The starting design was an antibody Fv modelled against a DUF2489 domain-containing protein from Burkholderiales. All structures and binding outcomes here were computed, and none was measured.

Target: MKKHTTHWEYVRSVRQQVVSTAQAMLDGRLSFLIGSRQLAGLRHETDITDDDADFLIFVAIDSETDAFPLGSVREHWDQRALAKLEPKIKEAEFWASTVGADACRSLIARFAE

Starting design, each chain numbered sequentially: VH: QVQLQQSRAELARPGASVKMSCKASGYSFASNAIQWVKQRPGQALEWIGYIDLDSGGTKNNQKFKDKATLTADKSSSTAYMQLSSLTSDDSAVYYCARGRHMFLYWGQGTTLTVSS VL: DIVLTQSPAILSVTPGDSVSLSCRASQSIHQFLHWYQQRSHESPRLLITYATTLQSGIPSRFSGNGSGTDFTLNINSVETEDFGMYFCQQGTENSSTFGGGTKLEIK

The predicted pose of the binder on its target:
């Protein structure tokens, strides 16, 4: 795969990463909580306004759920405490998918090429 | 089960100060921000500000910046609001709520009556 | 500052009617609008987040739509337990604003 040679080639590649991430979230291949954190982290690299409505949804999801252990950080938690959180994490996943699905579809349509 | 337990009703004289509490318990997917809201009888809800229980960071409605002081005790998961220089306009129910952008869980309210 | 204007101030209906409550923002708030119900002598209860997302445990007769500056809360077939106050709210990292409320009352 060729390296990026211009700023716009870099922006285009990040936009495609946004599309693939959003599609994985919609397909159930990626957690909406994990995916929202990833999308929130990518927003400044897509050459788009800081107040973009679609990205702000994922910023809000990330902000509302930032106390939950996700991915490998879960290995460092007391497993009894983690088991008490699992129903709430599942509830948060459902909420996030409901709130964020339309923004995922919008980003895919806006950045698809 | 998330609960926000607020302190009991307060009766105060004009010019005094009161400090009310909001104790959070239970786990929630919502952020550890505690919001404070004023509601005078028969009137709308008015946002006062919030405090983040984890960081201690606060934001206040400019209208209340000299009226309300928000603090927290992280070890007890308790937020506090002190209202100073009380007047009859401060007579209201004060709610705490949990969440950063939306107010997902609400306390039962603390009624403050300021009378001469 | 963002101002939320709710209308009507009072909405008188008979149980079984379907109603729509309006919330208008002074500038675009995208979909960052939330709806609350407050029955007499109770704390507010969150009904809808981000304009359209129904909260767990809220009856499906409630729905929301809108984006930008114009938002609507819909109640299909109002039940007696639905009477009370309804507030819209927007929240950003720096501030939050409530609308003036709509009182839903029995006709």
């Amino acid at each position: 795969m060729k390296k990026h040679t211009t700023h716009w080639e870099y922006v285009r590649s990040v936009r495609q990463q946004v599309v693939s991430t959003a599609q994985a979230m919609l397909d159930g291949r990626l957690s909406f909580l994990i995916g929202s954190r990833q999308l929130a982290g990518l927003r400044h690299e897509t050459d788009i306004t800081d107040d973009d409505a679609d990205f702000l949804i994922f910023v809000a999801i990330d902000s509302e759920t930032d106390a939950f252990p996700l991915g490998s950080v879960r290995e460092h938690w007391d497993q009894r405490a983690l088991a008490k959180l699992e129903p709430k994490i599942k509830e948060a996943e459902f909420w996030a998918s409901t709130v964020g699905a339309d923004a995922c579809r919008s980003l895919i349509a806006r950045f698809a090429e | 089960q998330v609960q926000l337990q607020q302190s009991r009703a307060e009766l105060a004289r004009p010019g005094a100060s009161v400090k009310m509490s909001c104790k959070a318990s239970g786990y929630s997917f919502a952020s550890n921000a505690i919001q404070w809201v004023k509601q005078r009888p028969g009137q709308a809800l008015e946002w006062i500000g919030y405090i983040d229980l984890d960081s201690g960071g606060t934001k206040n409605n400019q209208k209340f910046k000299d009226k309300a002081t928000l603090t927290a005790d992280k070890s007890s998961s308790t937020a506090y609001m002190q209202l100073s220089s009380l007047t009859s306009d401060d007579s209201a129910v004060y709610y705490c709520a949990r969440g950063r952008h939306m107010f997902l869980y609400w306390g039962q309210g603390t009624t403050l009556t300021v009378s001469s | 500052d963002i101002v939320l204007t709710q209308s009507p101030a009072i909405l008188s209906v008979t149980p079984g009617d379907s109603v729509s409550l309006s919330c208008r923002a002074s500038q675009s708030i995208h979909q960052f609008l939330h709806w609350y119900q407050q029955r007499s002598h109770e704390s507010p209860r969150l009904l809808i987040t981000y304009a359209t997302t129904l909260q767990s445990g809220i009856p499906s007769r409630f729905s929301g739509n809108g984006s930008g500056t114009d938002f609507t809360l819909n109640i299909n077939s109002v039940e007696t337990e639905d009477f009370g106050m309804y507030f819209c709210q927007q929240g950003t990292e720096n501030s939050s604003t409530f609308g003036g409320g709509t009182k839903l009352e029995i006709k």

The heavy chain gripped target E64 through backbone hydrogen bonds from S31, R100, H101 and M102, while heavy F29 lay against target F68, E91, A92 and W95. Light F32, Y50 and T53 covered a largely hydrophobic helical surface comprising target L56, I57, A60, W95, T98 and V99.

## Mutant 1: heavy S31G, light H30E

According to the prediction, heavy S31G with light H30E made the binder far worse at holding the target. The mutant could not be placed reliably. Glycine may have loosened the backbone that bonded to target E64, and glutamate put a negative charge where histidine had bonded to the backbone of acidic target D51. Either could have been responsible.

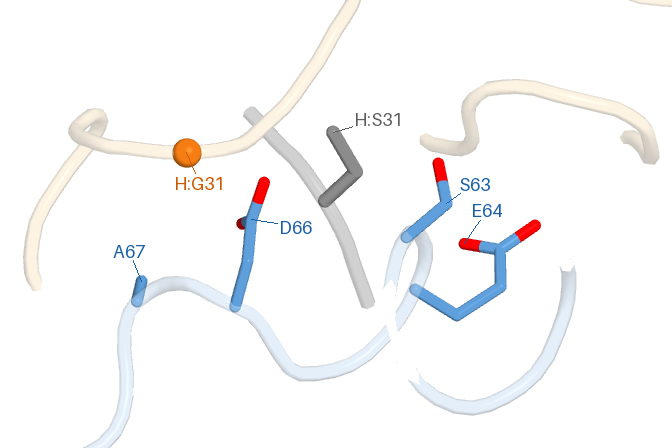
Heavy S31G laid onto the parent's pose, with the old side chain gray, the new one orange and target S63, E64, D66 and A67 blue. Here and below, any dashes link polar atoms that lie close in one sampled model; the discussion ignores those that don't recur across predictions.

## Mutant 2: light Y50F

When light Y50F was introduced into the parent sequence, predicted binding was essentially unchanged. Both rings touched target I57, A60, W95 and V99, suggesting that the hydroxyl was dispensable. Heavy H101 lost its hydrogen bond to target S63 and its packing against E64. The parent was kept.

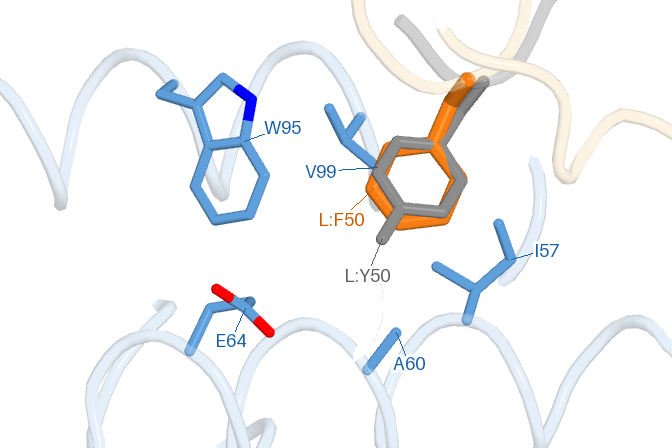
Light Y50F with target I57, A60, E64, W95 and V99.

## Mutant 3: heavy S55D

Heavy S55D had no appreciable effect on modelled binding. Neither residue made lasting contact with the target, so the added charge presumably had little to act on. Heavy F29 gained contact with target T65, but the mutation was not retained.

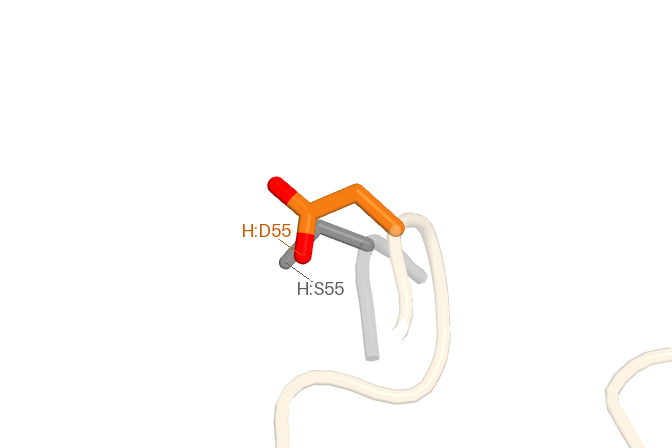
Heavy S55D, with no target residue near enough to draw.

## Mutant 4: light T49L, light Y50A

Modelled with the target, the light T49L and Y50A mutant seemed a weaker binder. Its position was uncertain. Leucine could not supply threonine's hydrogen bond to target W95, and alanine removed the ring spanning the hydrophobic patch. Both losses plausibly mattered.

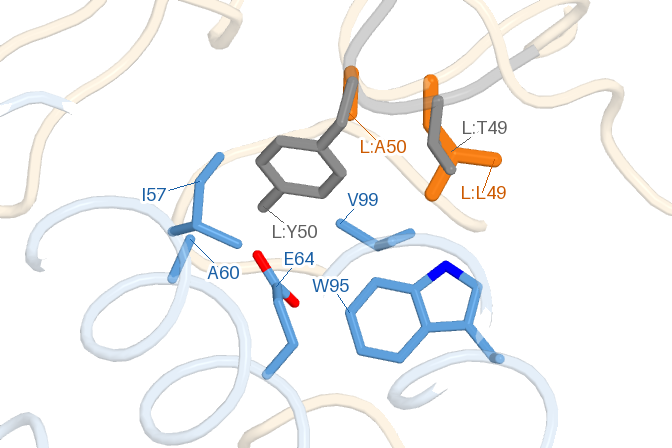
Light T49L and Y50A with target I57, A60, E64, W95 and V99.

## Mutant 5: light F32A

With light F32A, predicted affinity was compromised. No dependable binding mode emerged. The phenyl ring had rested against target L56 and I57, and a methyl group was probably too small to cover those greasy side chains.

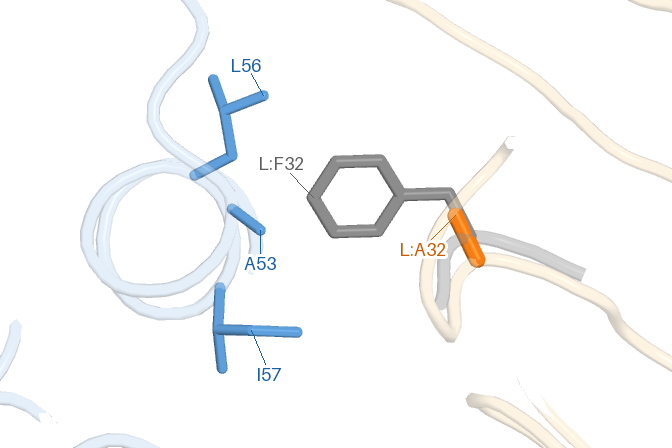
Light F32A with target A53, L56 and I57.

## Mutant 6: light T49V, light Y50P

The binder bearing light T49V and Y50P was predicted to engage the target far less tightly than the parent sequence. Its placement was unresolved. Valine kept threonine's shape but lacked the hydroxyl for bonding to target W95, while proline removed the aromatic ring and may have distorted the loop.

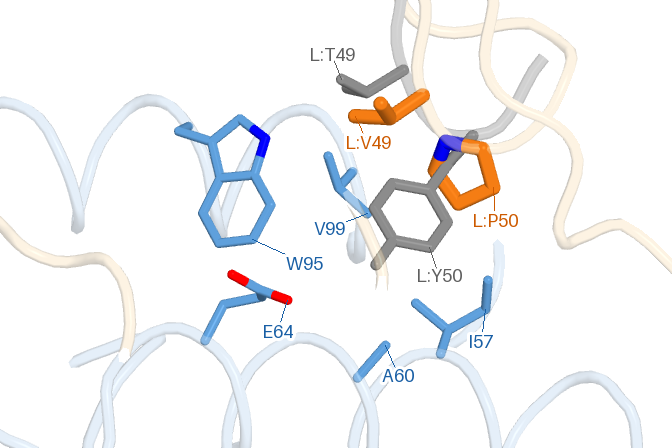
Light T49V and Y50P with target I57, A60, E64, W95 and V99.

## Mutant 7: heavy A30S, light Q31Y

According to the prediction, heavy A30S with light Q31Y left the binder much worse at holding the target. Heavy A30 had only grazed target E64, and light Q31 target A53 and I57. Larger residues may have crowded these edges, but with no trustworthy model of the complex, the cause remained unclear.

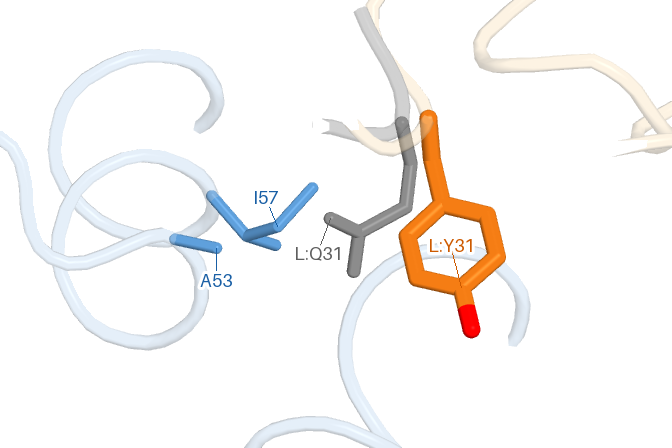
Light Q31Y with target A53 and I57.

## Mutant 8: heavy Y27R, heavy H101W

When heavy Y27R and H101W were introduced, predicted binding improved greatly. Arginine merely brushed target L85, where tyrosine had packed. Tryptophan kept the contact with target A60 and the backbone bond to E64, but lost histidine's bond to S63 and its packing against E64.

The first heavy-chain loop also changed partners. Heavy F29 left target F68, A92 and W95, heavy S28 met target K88, and heavy A30 formed backbone hydrogen bonds with target D66 and A67. This pairing may explain the gain, though neither mutation could be credited alone. Both entered the parent sequence.

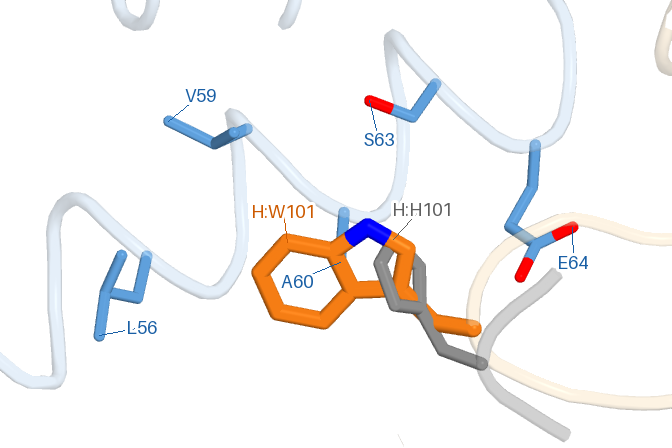
Heavy H101W with target L56, V59, A60, S63 and E64.

## Mutant 9: heavy S31L, light T49I

Introduced together, heavy S31L and light T49I severely impaired modelled binding. The complex had no well-defined arrangement. Serine had sat snugly against target E64, backbone to backbone, where leucine may have been too bulky. Isoleucine also removed the hydroxyl available to target W95.

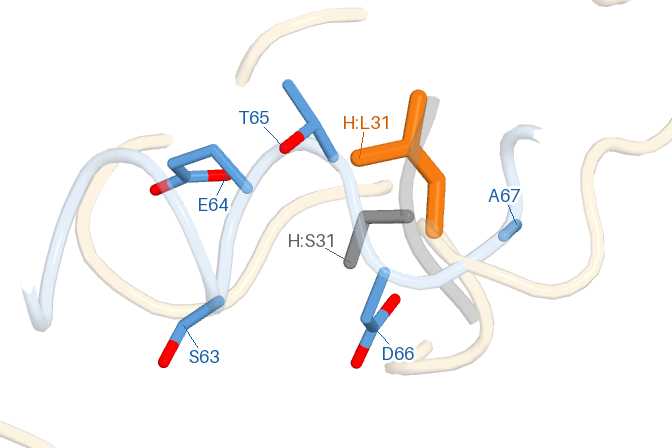
Heavy S31L laid onto the parent's pose, with target S63, E64, T65, D66 and A67.

## Mutant 10: heavy L104A, light Q31N

In the modelled complex, the heavy L104A and light Q31N mutant appeared to be a stronger binder. Heavy position 104 made no persistent target contact in either form, and the shorter asparagine only skimmed target I57, which glutamine had pressed against. These contacts did not explain the gain. Both mutations were carried forward.

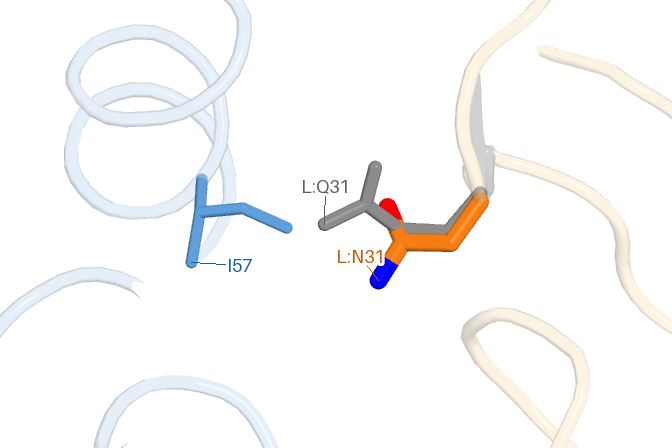
Light Q31N with target I57.

## Mutant 11: light Y50F

With light Y50F in the updated parent sequence, predicted affinity improved. The ring still touched target I57, A60, W95 and V99, but new contacts appeared elsewhere. Heavy S31 bonded to the backbone of target S63, heavy W101 reached target L56, and light E93 formed a salt bridge with target R43.

Losing the hydroxyl may have let this version settle more closely. The same mutation had been neutral earlier, so its value apparently depended on the surrounding sequence. It was retained.

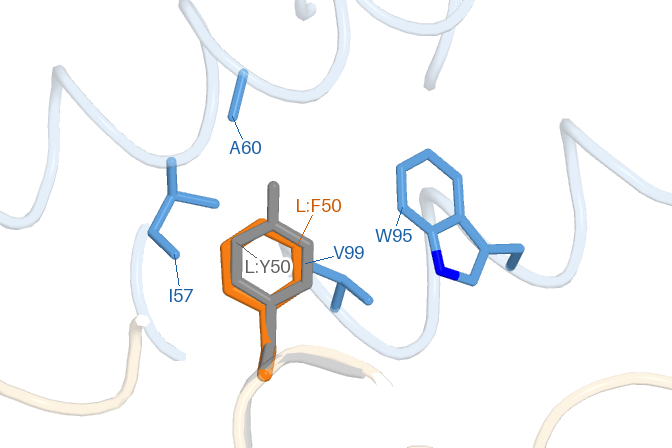
Light Y50F with target I57, A60, W95 and V99.

## Mutant 12: heavy A30T, light F50Y

The binder bearing heavy A30T and light F50Y was expected to engage the target far less tightly than its parent. Threonine still touched target F68, but its backbone paired with T65 instead of D66 and A67, perhaps to accommodate the branched side chain. Tyrosine lost target I57, and the heavy W101 contact with target L56 and light E93 salt bridge both disappeared. Undoing Y50F probably contributed to the drop.

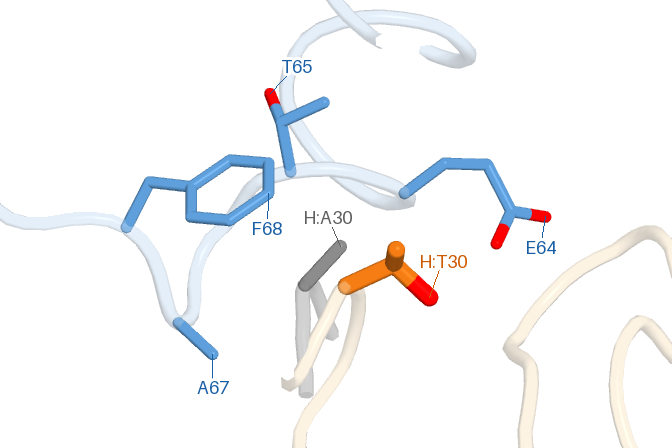
Heavy A30T with target E64, T65, A67 and F68.

## Mutant 13: heavy W101L, heavy Y105R

According to the prediction, heavy W101L with Y105R made the binder far worse at holding the target. Leucine touched target L56, V59 and A60 but lost tryptophan's hydrogen bonds to S63 and E64. Arginine, replacing a tyrosine that had grazed target K88, bonded to the S63 backbone, lay against E64 and formed a salt bridge with D66.

The binder shifted, with heavy F29 taking over target D66 and A67 from heavy A30. The new contacts apparently could not make up for the disrupted arrangement.

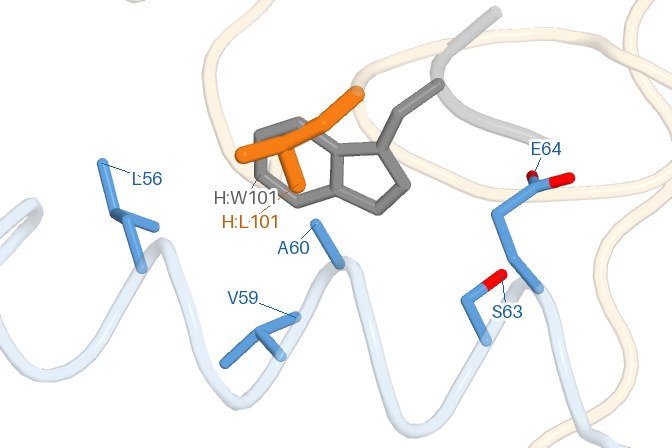
Heavy W101L with target L56, V59, A60, S63 and E64.

## Mutant 14: heavy A30Q, heavy W101K

When heavy A30Q and W101K were introduced, predicted binding weakened sharply. The mutant had no convincing docked position. Glutamine may have crowded the backbone pairing with target D66 and A67, while charged, flexible lysine seemed a poor substitute for a broad ring against target L56 and A60.

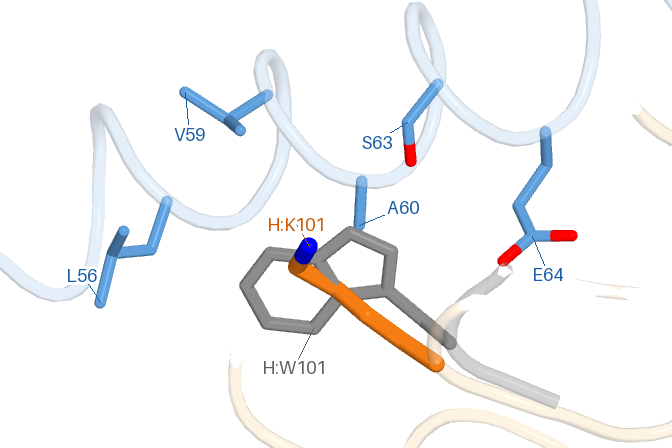
Heavy W101K with target L56, V59, A60, S63 and E64.

## Mutant 15: heavy M102L

Heavy M102L had little or no effect on computed binding. Leucine preserved the backbone bond and packing with target E64 but lost W95, suggesting that this last contact contributed little. The parent was kept.

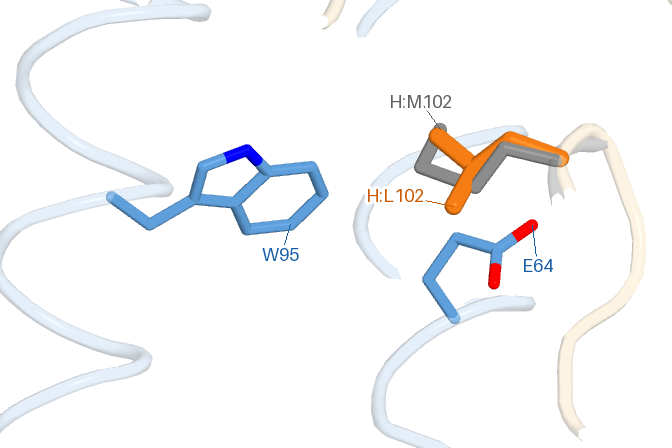
Heavy M102L with target E64 and W95.

## What the predictions favored

The best design was mutant 11, carrying heavy Y27R, H101W and L104A with light Q31N and Y50F. It was predicted to bind far better than the start, with a confidently modelled interface.

Final design: VH: QVQLQQSRAELARPGASVKMSCKASGRSFASNAIQWVKQRPGQALEWIGYIDLDSGGTKNNQKFKDKATLTADKSSSTAYMQLSSLTSDDSAVYYCARGRWMFAYWGQGTTLTVSS VL: DIVLTQSPAILSVTPGDSVSLSCRASQSIHNFLHWYQQRSHESPRLLITFATTLQSGIPSRFSGNGSGTDFTLNINSVETEDFGMYFCQQGTENSSTFGGGTKLEIK

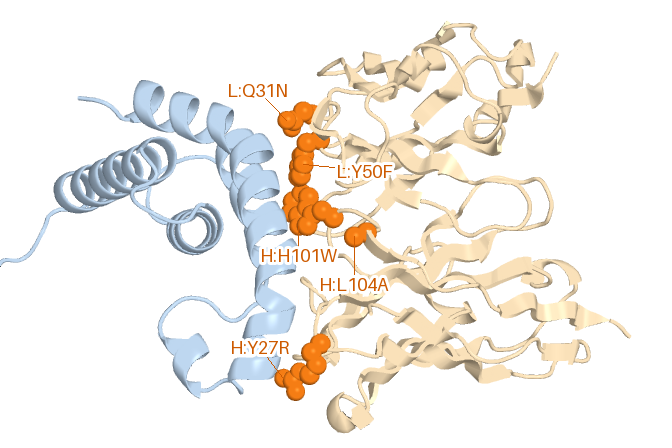
The final complex, with the target pale blue, the binder pale orange and side chains differing from the start as orange spheres.

On the heavy chain, the predictions favored backbone hydrogen bonds along target E64 to A67, made by A30, S31, N32 and residues 100 to 102. Small side chains suited heavy 30 and 31, tryptophan suited heavy 101 beside target L56 and A60, and heavy 102 accepted methionine or leucine.

On the light chain, they favored aromatic rings at 32 and 50 over target L56, I57, A60, W95 and V99, with phenylalanine preferred at 50 in the later background. Light T49 offered a hydrogen bond to target W95, and light E93 complemented target R43.

The clearest thing to avoid was stripping the ring from light 32. Losing the light 50 ring or light 49 hydroxyl, or replacing heavy A30, S31 or W101, also accompanied weaker predicted binding, though always alongside another mutation.